Mutational analysis of a minibinder against a nuclear transport factor 2 family protein

The target was a nuclear transport factor 2 family protein with the sequence: MTIQTTRLSDPAVRAFVAAVNAHDREAFRALLAPGATMADDGDDRNLDQWIDQEIFSSNGHMEVDNESNGGRALIARYRNDTWGEMRTRWDFTVDEDGRIARFETGQA

The starting binder, of 77 residues, had the sequence: MTRYEFIRAKLMKVLPQSEETVDMMVSNIRKLVEKYPDSTASEVNKKFKKVLKKHGVKLTAGALGWIENQIAALLAE

Predicted complex (target, then binder):
Amino acid sequence: MTIQTTRLSDPAVRAFVAAVNAHDREAFRALLAPGATMADDGDDRNLDQWIDQEIFSSNGHMEVDNESNGGRALIARYRNDTWGEMRTRWDFTVDEDGRIARFETGQA
Amino acid sequence: MTRYEFIRAKLMKVLPQSEETVDMMVSNIRKLVEKYPDSTASEVNKKFKKVLKKHGVKLTAGALGWIENQIAALLAE
Repeated sequence: MTIQTTRLSDPAVRAFVAAVNAHDREAFRALLAPGATMADDGDDRNLDQWIDQEIFSSNGHMEVDNESNGGRALIARYRNDTWGEMRTRWDFTVDEDGRIARFETGQA
Repeated sequence: MTRYEFIRAKLMKVLPQSEETVDMMVSNIRKLVEKYPDSTASEVNKKFKKVLKKHGVKLTAGALGWIENQIAALLAE
């Protein structure tokens, strides 16, 4: 059962999901802390390259099925044009200013 | 076209890996599916991830999810 983006508990994570689904590069970058990092399937990746390849150039989309850890952990069906749909997990670290300092994704 | 040919073509098109590495990947998918015909696609894909790690190949969740779906189709054939 999909959790509507507007009902996600954490405001930073809500903005993250909204920016992904709107394909809004500027909004997405604005929610990141300076020097933000990310990992995919346990390996640190170049964040700018990863978001371009897996989200913005490939029409990435996520539908959240579950949230935990105060909304900073998600289970979502993620899809893009390159790979299709897959079940994914997402874990977010949010700093004192409410920006995303790190996100991690991988197969759920 | 066979499913293995389909998998090879997709991986050649979208991954930065060499032809030799893609051939190693496809060969190991075939071997694992043949060895574990009663396992779930997830279980087979976990074994495949170990092969990838042994060869220094790092795939994204997207690629791994796509491969798992192909393994599911192979197991159902």

All structures described here, and all gains, losses and neutral effects, were computed rather than measured.

1. K58E reversed the charge of a binder loop residue that lay against target D43 and formed a salt bridge with it. Grafting this mutation onto the starting sequence greatly loosened its predicted grip on the target, and it was not kept. The variant could not be placed reliably on the target, plausibly because attraction to the aspartate had turned into repulsion.

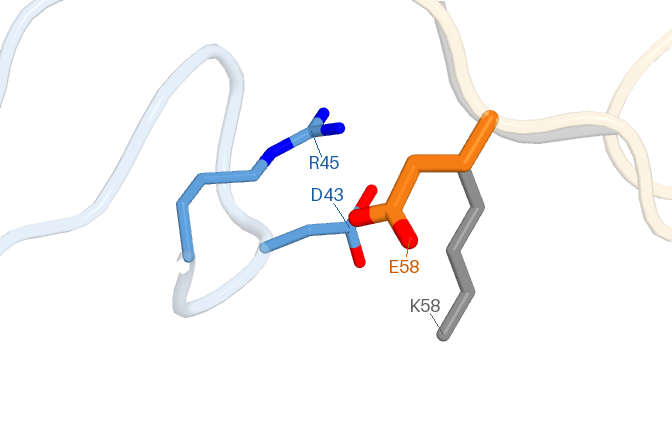
K58E laid onto the parent's pose near target D43 and R45, with the old side chain in gray, the new one in orange and target residues in blue. Here and below, any dashes link polar atoms that lie close in one sampled model; the text goes by what most predictions agree on, which may be fewer bonds.

2. K49G removed a helix 3 lysine that paired with target D41, while L59Y enlarged a loop residue whose backbone hydrogen-bonded to target R45. If both mutations were made, the modelling suggested, binding would be severely compromised, so the parent sequence stood. No dependable complex emerged. Glycine may have destabilized the helix, or tyrosine may have crowded the loop, but the effects could not be separated.

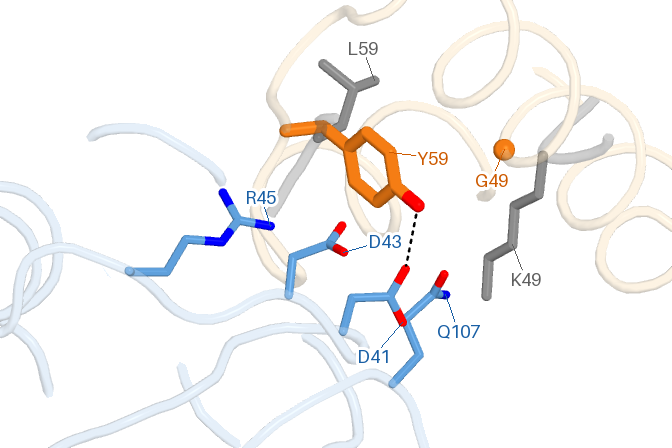
L59Y and K49G, shown with target D41, D43, R45 and Q107.

3. K49L replaced the same partner of target D41 with leucine, and A63I enlarged a helix 4 alanine that rested on target W83. The predicted interface was far worse than that of the parent sequence, and neither mutation was retained. The binder's position was left uncertain. A branched side chain may have been too bulky beside the tryptophan, although the change at position 49 could also have contributed.

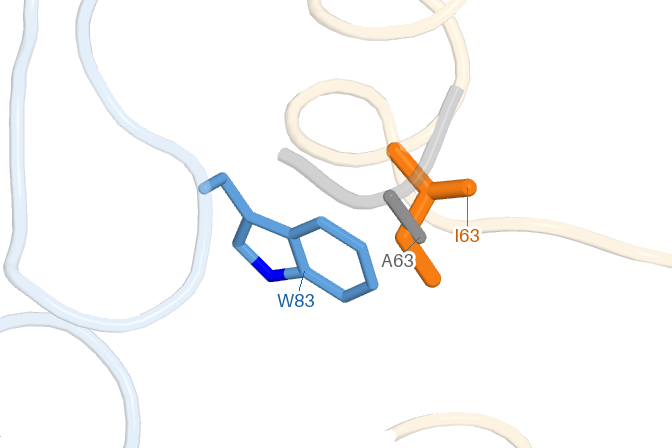
A63I, shown with target W83.

4. E68A shortened a helix 4 glutamate that hydrogen-bonded to target Q107. With this mutation present, the binder's hold was predicted to stay about the same, and the parent sequence was retained. A68 made no persistent contact, and the salt bridge between binder K49 and target D41 also disappeared. Neither interaction therefore seemed essential, which suggested that loss of that bridge alone did not explain variants 2 and 3.

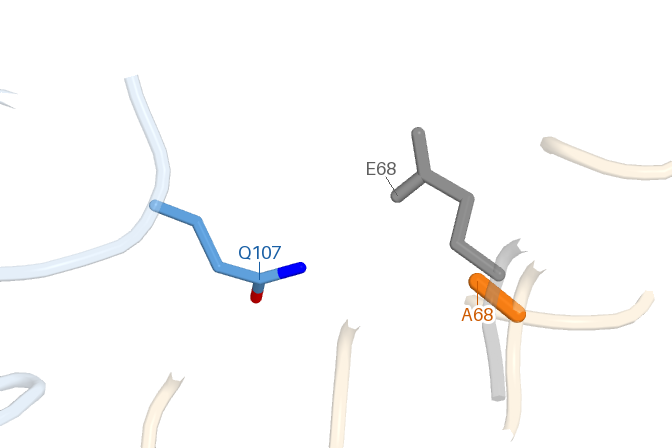
E68A, shown with target Q107.

5. K49R exchanged the lysine facing target D41 for arginine, and W66F reduced the helix 4 aromatic residue lying against target W83. Together they rendered the design a stronger binder in the predictions, and the variant became the parent sequence. R49 kept the salt bridge and added a hydrogen bond to target Q107, as its broad guanidinium group allowed. F66 still met the tryptophan, and binder N69 gained a hydrogen bond to the backbone of target E85. The added bonds may explain the gain, but neither mutation was tested alone.

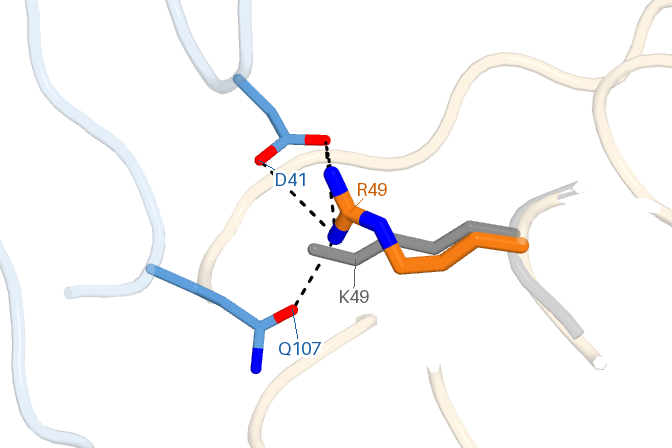
K49R, shown with target D41 and Q107.

6. L64R placed a charge on helix 4, where leucine had touched target D41 and Q107. Adding it to the parent sequence loosened the modelled grip, and it was discarded. R64 formed a salt bridge with D41 and a hydrogen bond to Q107, but binder R49 lost its own bond to that glutamine. The two arginines probably competed for the same partners, so that the new polar contacts did not repay the loss of the leucine.

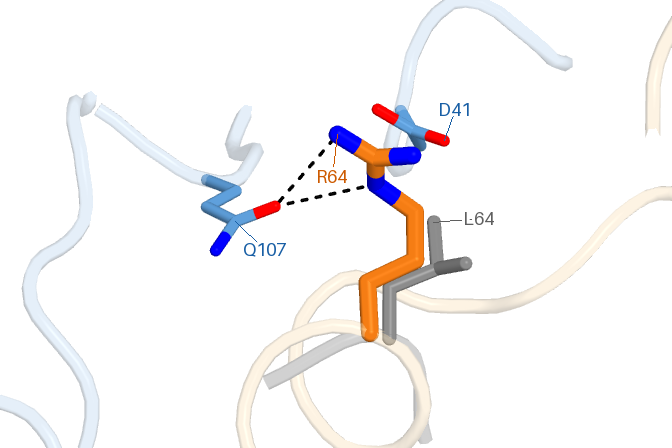
L64R, shown with target D41 and Q107.

7. L11E in helix 1 and F66L in helix 4 altered two binder residues that both contacted target W83. Were the pair introduced, binding would be expected to suffer greatly, and the parent sequence was kept. No credible bound arrangement was found. Adding a carboxylate while removing an aromatic ring presumably disrupted the nonpolar surface around the tryptophan, though the share of each mutation was unknown.

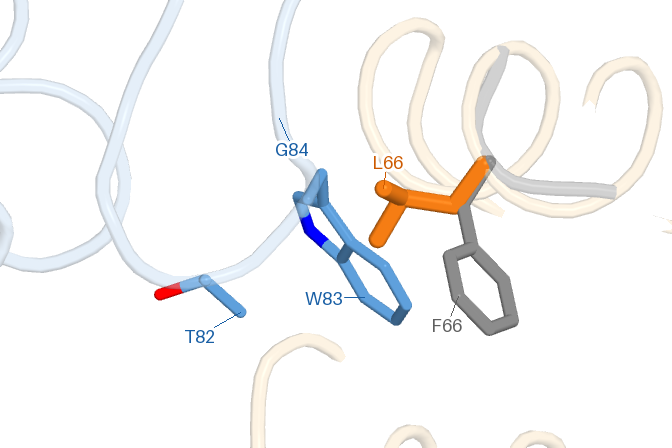
F66L laid onto the parent's pose, with target T82, W83 and G84.

8. A61Q and A63M lengthened two alanines in helix 4. The first touched target G106 and bonded through its backbone to target D40, while the second sat against target W83. The computed interface fell far below that of the parent sequence, and both mutations were dropped. The variant had no well-defined placement, perhaps because one or both long side chains kept the helix from approaching the target.

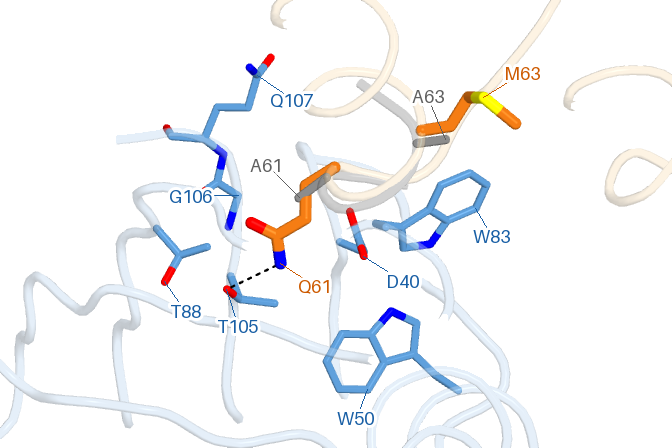
A61Q and A63M, shown with target residues including D40, W83, G106 and Q107.

9. L11R, on its own, replaced the helix 1 leucine that lay against target W83. With the arginine in place, the predicted hold weakened sharply, so leucine was retained. R11 found no lasting partner, binder K10 lost its contacts with target T82 and W83, and binder N69 lost its bond to target E85. The leucine thus appeared to support a wider patch of the interface, in a setting unsuited to charge.

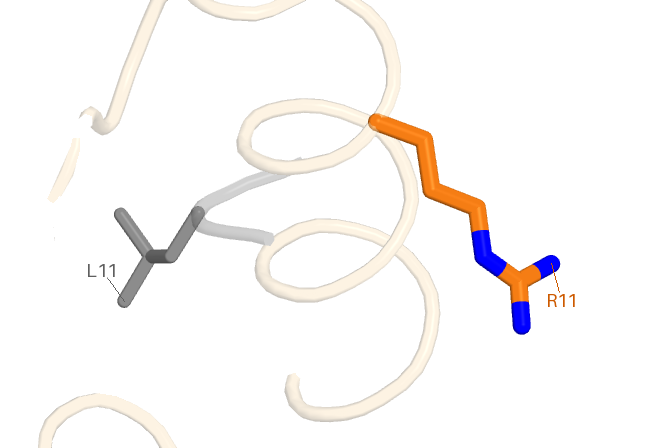
L11R, with the parent binder laid onto the new pose and no target residue near enough to be drawn.

10. T60H put an imidazole ring on a binder loop position where threonine contacted target D40. The mutation rendered the binder far less potent in the predictions and was not adopted. H60 still lay against D40, so the contacts did not explain the loss. A compact side chain may have better suited the turn into helix 4.

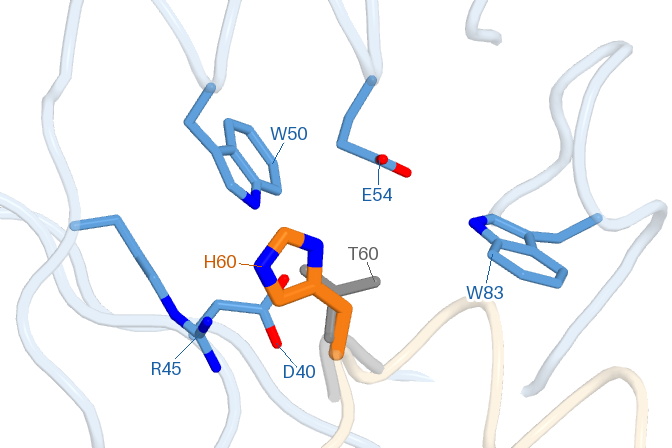
T60H, shown with target D40, R45, W50, E54 and W83.

11. N45L made a helix 3 position nonpolar where the binder's asparagine had only grazed target Q107. Grafting it onto the parent sequence improved the predicted grip, and it was carried forward. L45 remained just as marginal to Q107, so no new contact accounted for the gain. Leucine favors helices more than asparagine does, and it may have steadied the helix bearing binder R49.

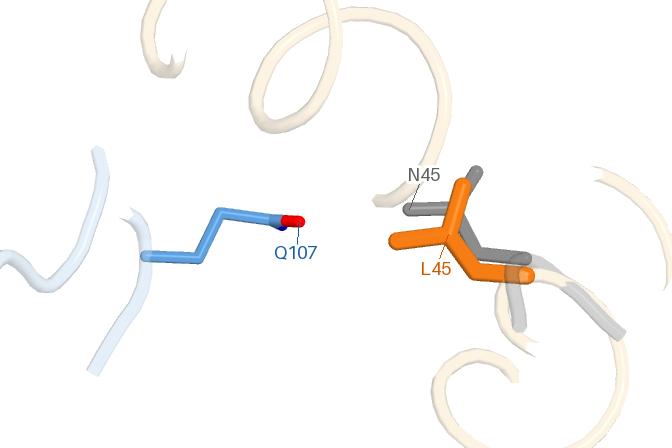
N45L, shown with target Q107.

12. K10Q changed a helix 1 lysine that bonded to the backbone of target T82 and leaned on target W83, while T60Q changed the loop threonine beside target D40. If both were made, binding was predicted to be heavily impaired, and neither was kept. Q10 preserved the bond to T82 but left W83, and Q60 traded D40 for a hydrogen bond to target E54. Binder A61 gained contact with target M86, but binder L59 lost its bond to target R45, and binder L64 parted from target D41. This suggested a shifted loop, although either mutation could have caused the decline.

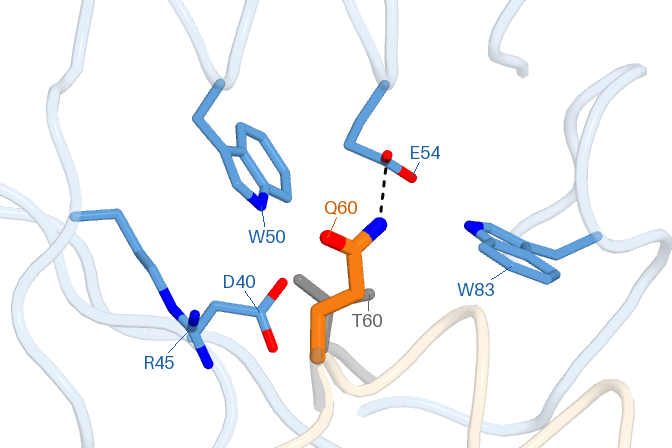
T60Q, shown with target D40, R45, W50, E54 and W83.

13. F66M substituted a flexible side chain for the helix 4 ring adjoining target W83. The modelled interface was worse than that of the parent sequence, and phenylalanine stayed. M66 still touched the tryptophan, so the difference probably lay in the quality of the contact, with a rigid aromatic ring fitting the indole better.

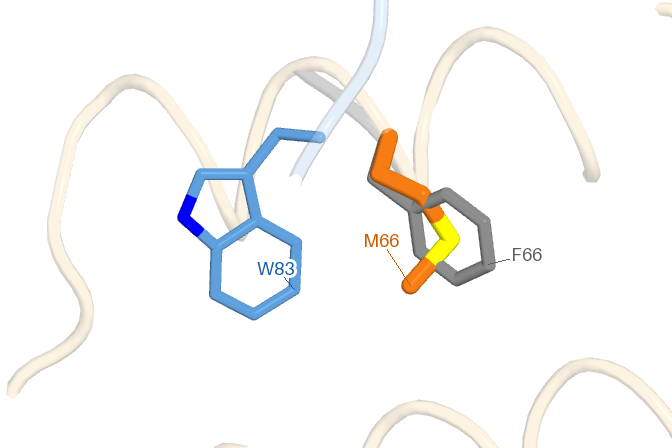
F66M, shown with target W83.

14. A61T added a hydroxyl and a methyl group to the helix 4 alanine that touched target G106 and made a backbone hydrogen bond to target D40. Provided threonine was present, the hold was predicted to tighten, and this variant became the parent sequence. T61 kept both interactions, added a further hydrogen bond to D40 and reached target Q107, which binder L64 ceased to touch. Threonine was apparently small enough to fit while offering the aspartate a hydrogen-bond donor.

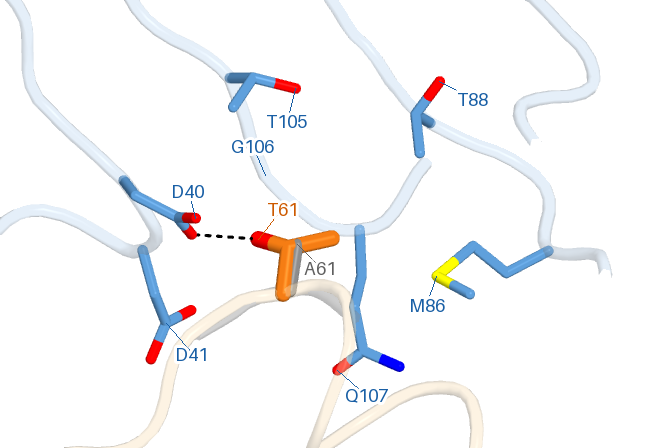
A61T, shown with target residues including D40, G106 and Q107.

15. T61Y placed a large aromatic side chain at the same position, where threonine bonded to target D40 and contacted G106 and Q107. It rendered the binder much weaker in the modelling and was set aside. Y61 kept the backbone bond and spread across target D40, M86, T88, T105 and G106. However, the additional bond to D40 and the contact with Q107 were lost, as was the bond from binder N69 to target E85. The ring may have gained its broader contact by displacing the helix.

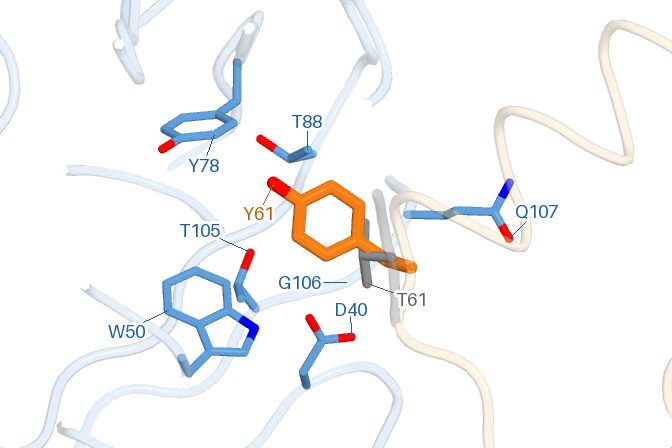
T61Y, shown with target residues including D40, T88, T105 and G106.

16. E68S replaced the helix 4 glutamate that bonded to target Q107 with a short polar residue. Introducing it left the predicted grip essentially unchanged, and the parent sequence was retained. S68 had no stable contact with the target, while binder L64 regained its contact with Q107. As with alanine in variant 4, the result implied that the glutamate's hydrogen bond contributed little.

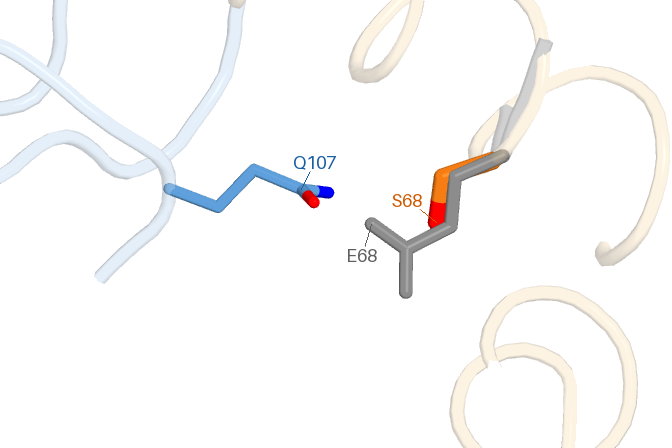
E68S, shown with target Q107.

17. T61D made an acid of the threonine that bonded to target D40 and touched G106 and Q107. It was combined with G65A, at a helix 4 glycine that only brushed target M86 and Q107. Were both made, binding would be expected to deteriorate severely, so the parent sequence stood. No trustworthy complex was obtained. Repulsion between binder D61 and target D40 was a plausible cause, but crowding by the new methyl group could not be excluded.

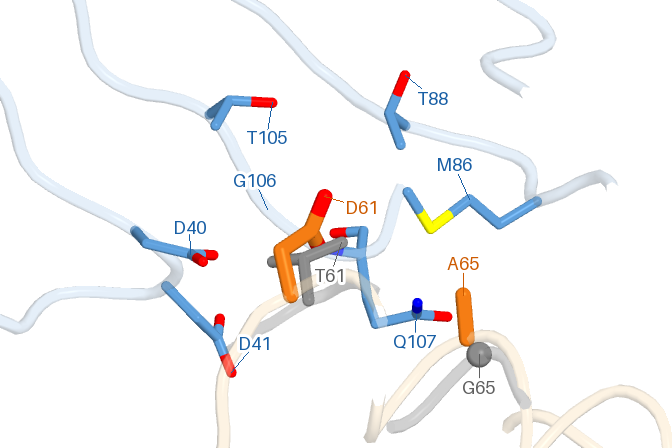
T61D and G65A, shown with target residues including D40, M86, G106 and Q107.

The best design was variant 14, which carried N45L, K49R, A61T and W66F and was predicted to bind far better than the starting binder. Its sequence was: MTRYEFIRAKLMKVLPQSEETVDMMVSNIRKLVEKYPDSTASEVLKKFRKVLKKHGVKLTTGALGFIENQIAALLAE

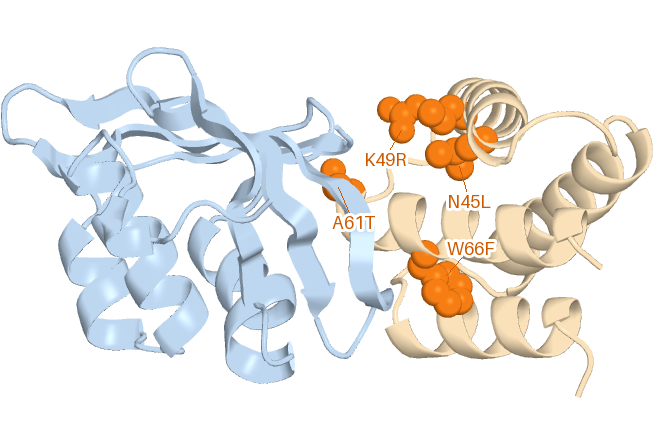
The whole final complex, with the target in pale blue, the binder in pale orange and the side chains that differ from the start as orange spheres.

Overall, the predictions favored a binder that engaged two regions of the target. The first was target W83, which was surrounded by binder K10, L11, V14, L15, A63 and F66, while K10 and N69 hydrogen-bonded to the nearby target backbone at T82 and E85. This region favored a largely nonpolar surface, with leucine rather than a charged residue at binder position 11 and phenylalanine rather than methionine at 66. Alanine remained the safest choice at 63, although larger residues were tried there only alongside other mutations.

The second region comprised the target's acidic D40, D41 and D43, together with R45, G106 and Q107. Here the favored binder presented K58 to D43, R49 to D41 and Q107, and the backbone of L59 to R45. It had compact threonines at positions 60 and 61, the latter hydrogen-bonding to D40. Leucine was preferred at binder position 64 and at the peripheral position 45, whereas position 68 tolerated alanine or serine.

The predictions argued against acidic residues facing the target's aspartates, bulky side chains at binder positions 60 and 61, and a second arginine competing with R49. New contacts were not enough in themselves, since R64 and Y61 each made some, displaced others and lowered the predicted affinity.